Student: The target is a bacterial class II aldolase/adducin N-terminal domain-containing protein: MSPTDHQKEKVLQAARWLSEQGYFGGKLGSGGNVSMAAAGRQAVAITPSGIAYPDMTVEDICTLDMRQKQLEGSRSPSMEAGMHIGIYRQRPEISAVVHTHQLFASVLAILSEPIPALFDEIIAEIGPCVEIIPYAVSGSRQLARNVAGKLDNGCCCYIIQNHGALSLGKDMATALKNTELLEKVSQAYYYALCSGREISRLPEDAVQHWLALRKKTP

The starting design is a 67-residue minibinder: MSSEEEEEREFRRLFIKLKRKHKNAKSPERRRRYYDLIKEVQSLDEAEALELLREMRDAGVFDEPDD

This is the structural model for those sequences.
Amino acid sequence: MSPTDHQKEKVLQAARWLSEQGYFGGKLGSGGNVSMAAAGRQAVAITPSGIAYPDMTVEDICTLDMRQKQLEGSRSPSMEAGMHIGIYRQRPEISAVVHTHQLFASVLAILSEPIPALFDEIIAEIGPCVEIIPYAVSGSRQLARNVAGKLDNGCCCYIIQNHGALSLGKDMATALKNTELLEKVSQAYYYALCSGREISRLPEDAVQHWLALRKKTP
Amino acid sequence: MSSEEEEEREFRRLFIKLKRKHKNAKSPERRRRYYDLIKEVQSLDEAEALELLREMRDAGVFDEPDD
Repeated sequence: MSPTDHQKEKVLQAARWLSEQGYFGGKLGSGGNVSMAAAGRQAVAITPSGIAYPDMTVEDICTLDMRQKQLEGSRSPSMEAGMHIGIYRQRPEISAVVHTHQLFASVLAILSEPIPALFDEIIAEIGPCVEIIPYAVSGSRQLARNVAGKLDNGCCCYIIQNHGALSLGKDMATALKNTELLEKVSQAYYYALCSGREISRLPEDAVQHWLALRKKTP
Repeated sequence: MSSEEEEEREFRRLFIKLKRKHKNAKSPERRRRYYDLIKEVQSLDEAEALELLREMRDAGVFDEPDD
């Protein structure tokens, strides 16, 4: 019995959906990767490198231990596996990680523009901000360290400078919802910035109210 | 530019070249070889990783044909 059999199916279905929706850098894009931690958190199911998402099958999904040793799968795991595993080590409430190259989050990535508290729904689901993770070349240990440096704010989305985005969830459904919410808010915020007009932010008491409600619903 | 900044820039340049060799390799054997080299670079500290990439450059790894 594989320690990640259930997770592999969810990872595959998420990766296919994200690819179909263009979240991996357009219809033909191969950027991005998806993972899910096993219930006991001793193993991670993660997308492989080198296979087009429409061609991927559940047998192509890789299983790694928490030190990145491959336990299952004949395919080479994503080269960003270290980043995913670092997130699971630092945030024990997170069991799904989605890394994308989605359009509007990427616009903010090249602007180095963090997203402030703008909408009640966004605070409730993602947290009070979406911070910018400093650039490092994809797959490097430095990128994993840069990600770790931002994770303690407790938010569920981040933008990686000049690269893409991260969306976290307690489960895959939550991570995917946050992926869509990140794109929605990124698009709205970019258009607001383009207007050149003053941008209204949520008042502090509204932010605190939603943060309290967010914590009540695990 | 400090020597640390020069080394960071050199690491970035060489690591990107290695990643391109992996992406563009046409045979499964070459793709696996470049993947394994990337994993080795990822396992090392910064100074050791840069030295390995320099050795690859000096050995002509980045000049190998894609096919």

Where do they meet?

Tutor: Mostly at target loops, around Q68, S76 to M79 and Y135 to S140, plus a helix bearing R141 and R145. All structures and binding effects here are computed predictions, not experimental findings. Each mutant is built on and compared with the baseline, the best binder so far.

Student: In the binder's second helix, I38 rests against target M79. Is I38->V an upgrade?

Tutor: No, it's a predicted downgrade, with no reliable pose. Valine is one carbon shorter and may not reach the methionine as well.

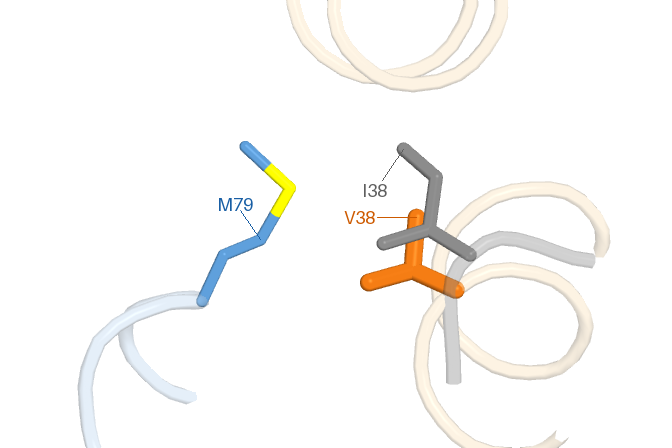
I38->V beside target M79, with the old side chain gray, the new one orange and target residues blue. The close-ups each come from a single predicted structure, whose polar contacts are dashed; some don't hold up in repeat predictions, and the text doesn't count them.

Student: What's the likely effect of I38->K with L44->M? I38 contacts target M79, and loop residue L44 hydrogen-bonds through its backbone to target R141.

Tutor: Likely a loss in binding, and the pose is uncertain. A charge may suit the greasy M79 poorly, but either replacement could be responsible.

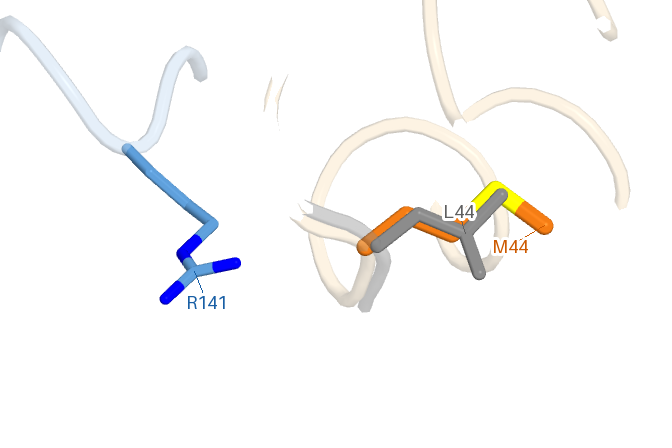
L44->M near target R141, overlaid on the baseline's pose.

Student: First-helix F11 lies against target S140, and third-helix E46 forms a salt bridge with target R145. Does F11->V with E46->Q do anything to binding?

Tutor: Yes, it's predicted to weaken it, leaving no dependable pose. Losing the ring, the charge or both could account for that.

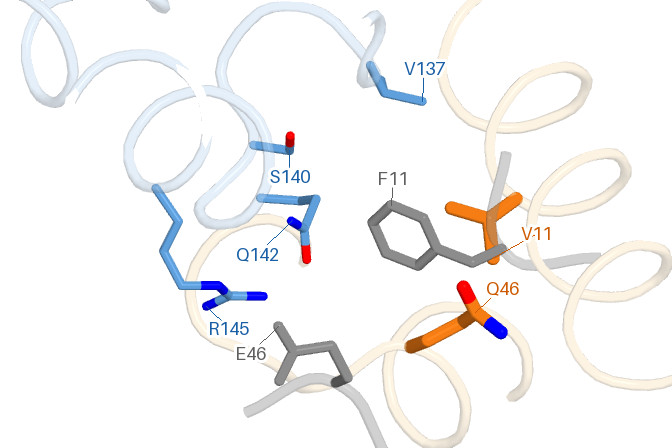
F11->V and E46->Q with target V137, S140, Q142 and R145.

Student: In the second helix, R32 grazes target S76 and K39 hydrogen-bonds to target Q68. With R32->K and K39->R, would the complex be more or less stable?

Tutor: More stable in the prediction, so this becomes the baseline. K32 still grazes S76 and R39 only brushes Q68, so the contacts don't explain the gain.

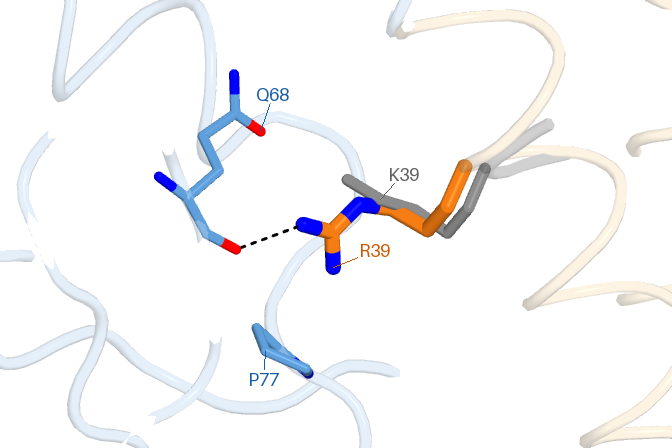
K39->R with target Q68 and P77.

Student: First-helix F15 covers target V137, G139 and S140. Second-helix Y35 lies on target S76, P77 and M79, hydrogen-bonding to P77's backbone. Does F15->R with Y35->F disrupt association?

Tutor: Yes, predicted association is badly disrupted, and no convincing pose emerges. Putting a charge on an uncharged patch and removing a hydroxyl are both plausible causes.

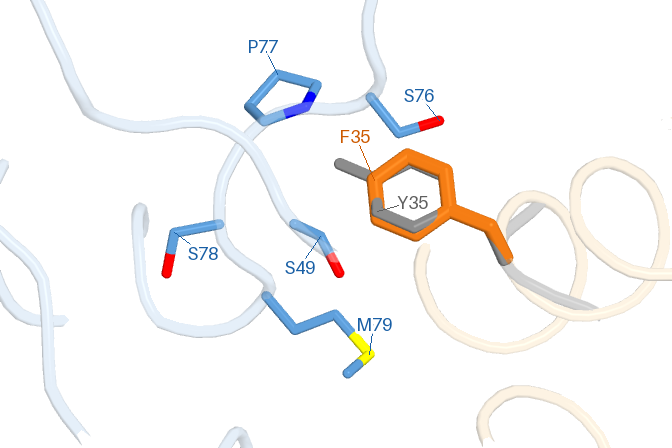
Y35->F overlaid on the baseline's pose, with target S49, S76, P77, S78 and M79.

Student: Second-helix R31 has no lasting target contact. Is R31->E an upgrade?

Tutor: Yes, it's a predicted upgrade and the new baseline. E31 hydrogen-bonds to target S76, and a carboxylate's fit with a serine hydroxyl may explain the gain. Binder R39 also settles against target Q68, and binder S43's backbone bonds to target R141, while Y35 loses its bond to P77.

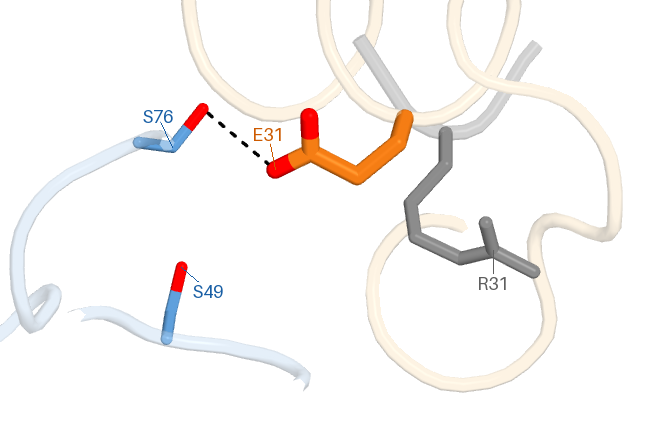
R31->E with target S49 and S76.

Student: R39 now both leans on and hydrogen-bonds to target Q68, and S43, ending the second helix, has that backbone bond to R141. What's the likely effect of R39->K with S43->E?

Tutor: Likely a large loss in binding. Both hydrogen bonds survive and Y35 regains its bond to P77, but K39 lacks arginine's packing against Q68. That seems little to explain such a drop, and E43 may share the blame.

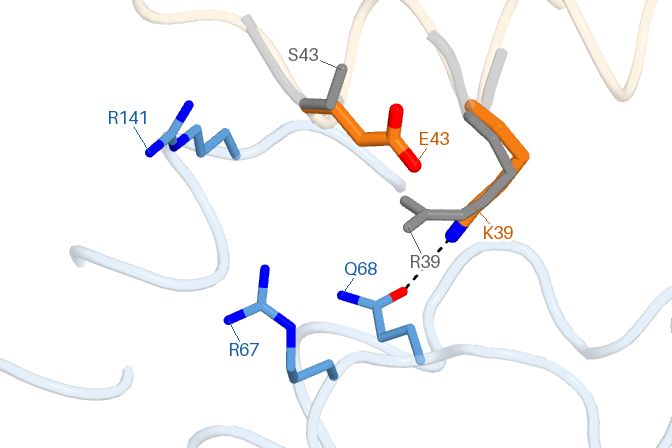
R39->K and S43->E with target R67, Q68 and R141.

Student: Does F15->M alone do anything to binding, given that F15 covers target V137, G139 and S140?

Tutor: Yes, it's predicted to weaken it greatly, with no trustworthy pose. Methionine is hydrophobic too, so this flat stretch probably needs the broad, rigid ring.

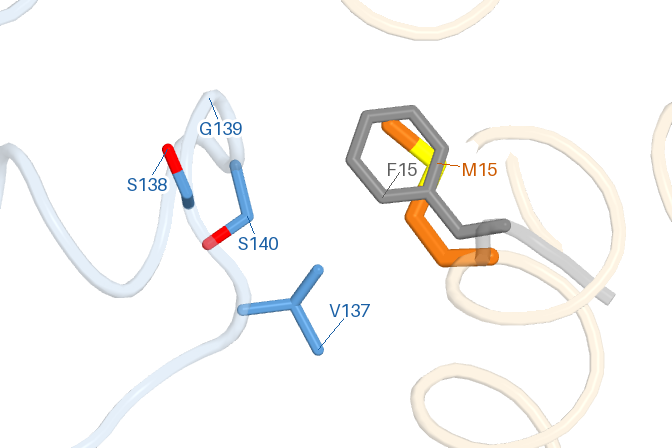
F15->M with target V137, S138, G139 and S140.

Student: First-helix H22 sits against target M79. With H22->N, would the complex be more or less stable?

Tutor: Less stable, by prediction. N22 still touches M79, and binder Y35 and R39 gain bonds to the target backbone at P77 and Q68. However, E31's bond to S76 and R39's packing disappear. The histidine ring may seat the binder better.

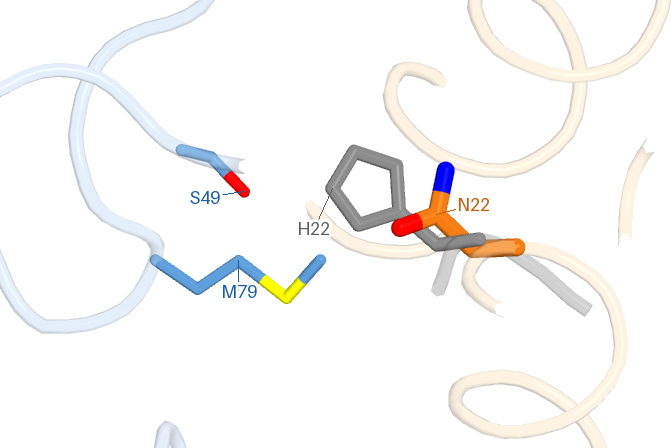
H22->N with target S49 and M79.

Student: Does F15->M with Y35->M disrupt association? Those rings cover target V137, G139 and S140, and target S76 and P77, respectively.

Tutor: Yes, severely in the prediction, and the binder's placement is unresolved. F15->M is very costly alone, so this says little about M35.

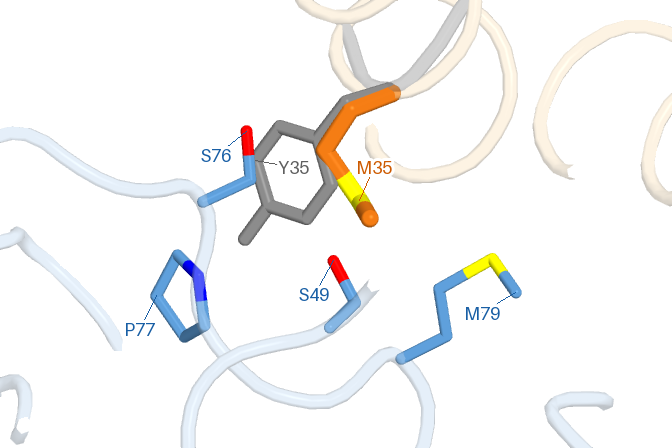
Y35->M overlaid on the baseline's pose, with target S49, S76, P77 and M79.

Student: R39 engages target Q68, and second-helix Q42 hydrogen-bonds to the backbone of target M79 and G139. Is R39->Q with Q42->R an upgrade?

Tutor: No, it's a steep predicted downgrade without a reliable pose. Q42's amide links two target loops, which a longer, donor-only arginine may not manage. Shortening R39 could also contribute.

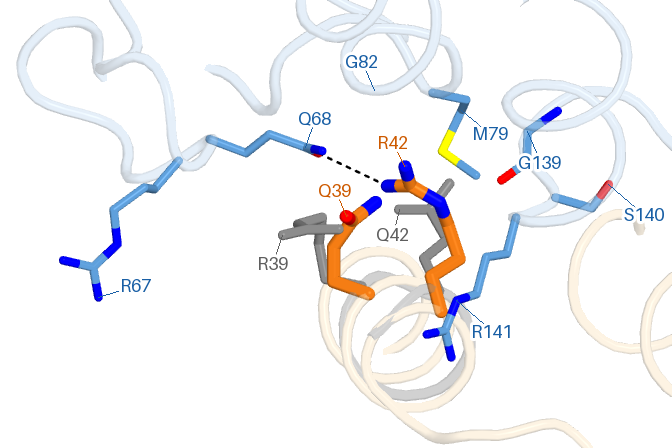
R39->Q and Q42->R with target R67, Q68, M79, G82, G139, S140 and R141.

Student: What's the likely effect of E46->F, at the salt bridge with target R145?

Tutor: Likely a large loss in binding. F46 finds no lasting contact, although binder Y35 recovers its bond to target P77. The missing charge pair is the probable cause.

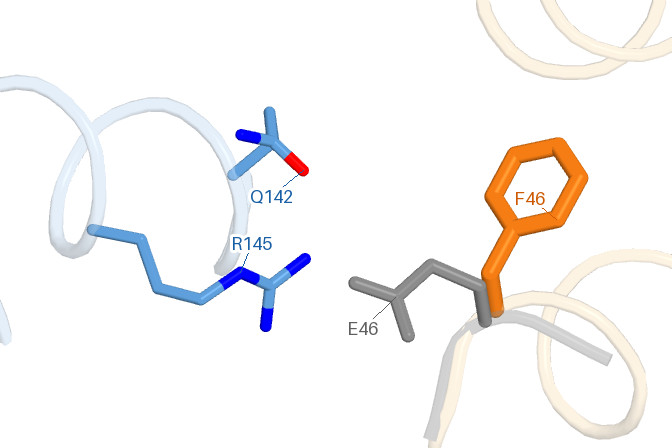
E46->F with target Q142 and R145.

Student: Y35 rests on target S76 and P77. Does Y35->R do anything to binding?

Tutor: Yes, it's expected to weaken it sharply, and no credible pose remains. Aromatic rings stack well on proline, and a flexible, charged chain is probably a poor substitute.

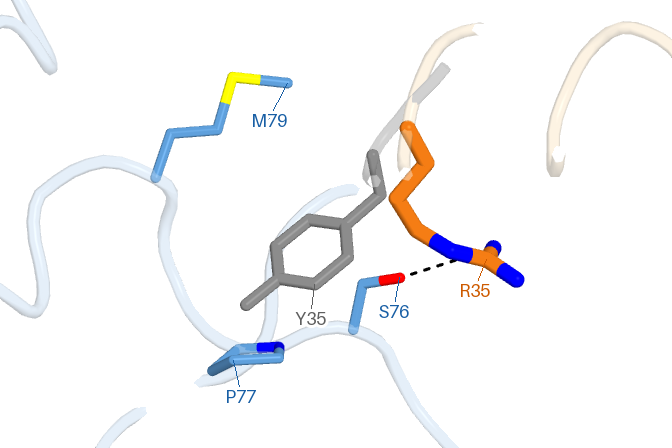
Y35->R with target S76, P77 and M79.

Student: E46 pairs with target R145, while D66, in the binder's tail, has no regular contact. With E46->T and D66->N, would the complex be more or less stable?

Tutor: Much less stable, as modelled. T46 only skims R145 and N66 stays unengaged. Binder F11 loses target S140 and binder S43 loses target R141, while Y35's bond to P77 returns. The other replacements at 46 point to the lost salt bridge, though N66 isn't tested alone.

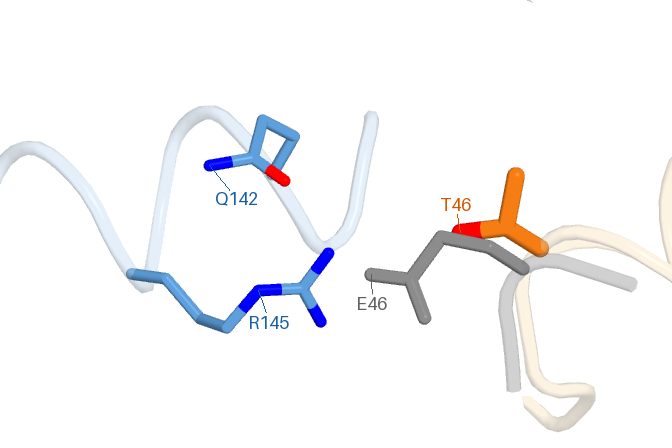
E46->T with target Q142 and R145.

Student: E31 hydrogen-bonds to target S76. Does E31->Y disrupt association?

Tutor: Yes, predicted association is disrupted. Y31 instead rests on target S49 and bonds to the backbone of target S49 and G50. Y35 regains its bond to P77, but R39's packing on Q68 and S43's bond to R141 go. The new contacts apparently don't repay the losses.

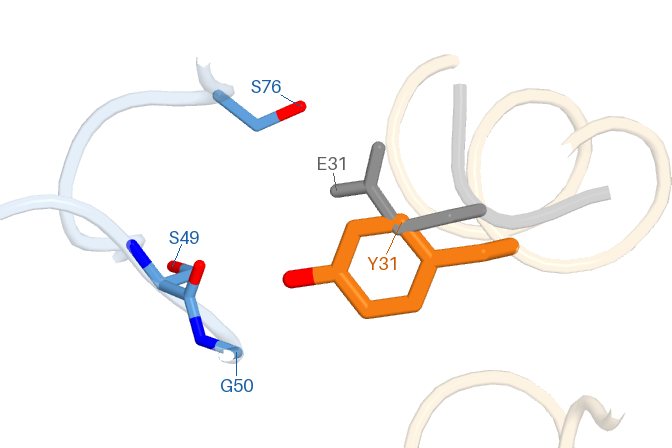
E31->Y with target S49, G50 and S76.

Student: Is E31->M, at that same bond to target S76, an upgrade?

Tutor: No, it's a predicted downgrade. M31 holds no contact, and binder Y35, R39 and S43 change just as with tyrosine. Arginine, tyrosine and methionine all trail glutamate here, suggesting that the bond to S76 matters.

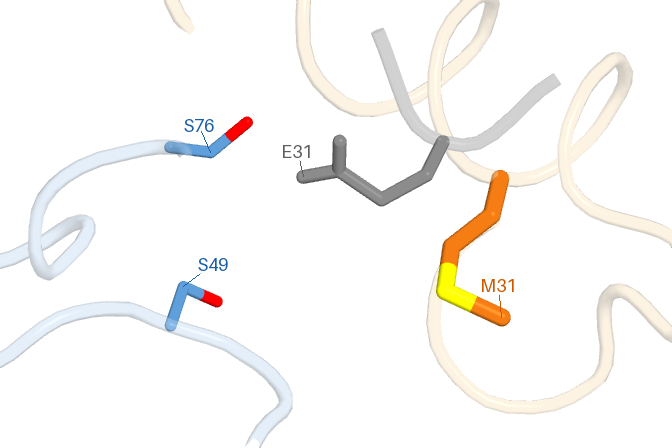
E31->M with target S49 and S76.

Student: S43 bonds through its backbone to target R141, and third-helix E51 has no stable contact. What's the likely effect of S43->D with E51->A?

Tutor: Likely a gain in binding, so both are kept. D43 retains the backbone bond, A51 stays clear of the target, and binder R39 loses its hydrogen bond to Q68. These contacts don't explain the gain, and neither replacement can be credited alone.

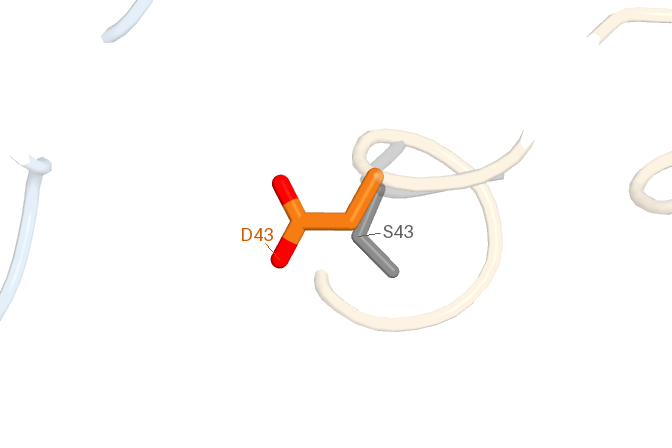
S43->D, with no target residue close enough to be drawn.

Student: Which design is best overall?

Tutor: That one, carrying R31->E, R32->K, K39->R, S43->D and E51->A. Its interface is confidently modelled, and it is predicted to bind far better than the start: MSSEEEEEREFRRLFIKLKRKHKNAKSPEREKRYYDLIREVQDLDEAEALALLREMRDAGVFDEPDD

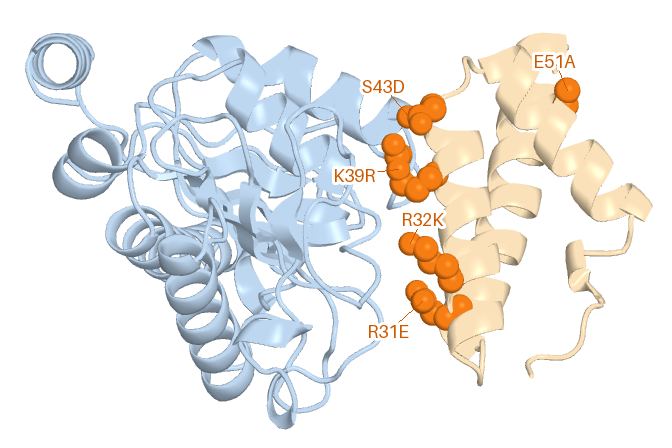
The final complex, with the target pale blue, the binder pale orange and side chains that differ from the start as orange spheres.

Student: So what does this target want from a binder?

Tutor: The predictions favor aromatic rings on its loops: binder F15 over target V137, G139 and S140, and binder Y35 over target S76 and P77. Around target M79 they favor the bulk of binder I38 and H22. They also favor two glutamates, binder E31 for target S76 and binder E46 for target R145.

Other preferences are less certain because they come from paired replacements: binder F11 against target S140, R39 against target Q68, Q42 linking the target backbone at M79 and G139, and D43, whose backbone joins L44's in bonding to target R141.

The predictions argue against swapping the rings for flexible chains, shrinking the side chains around M79, or removing either glutamate. An extra hydrogen bond is no guarantee of improvement: Y35's bond to P77 reappears in several mutants predicted to bind worse.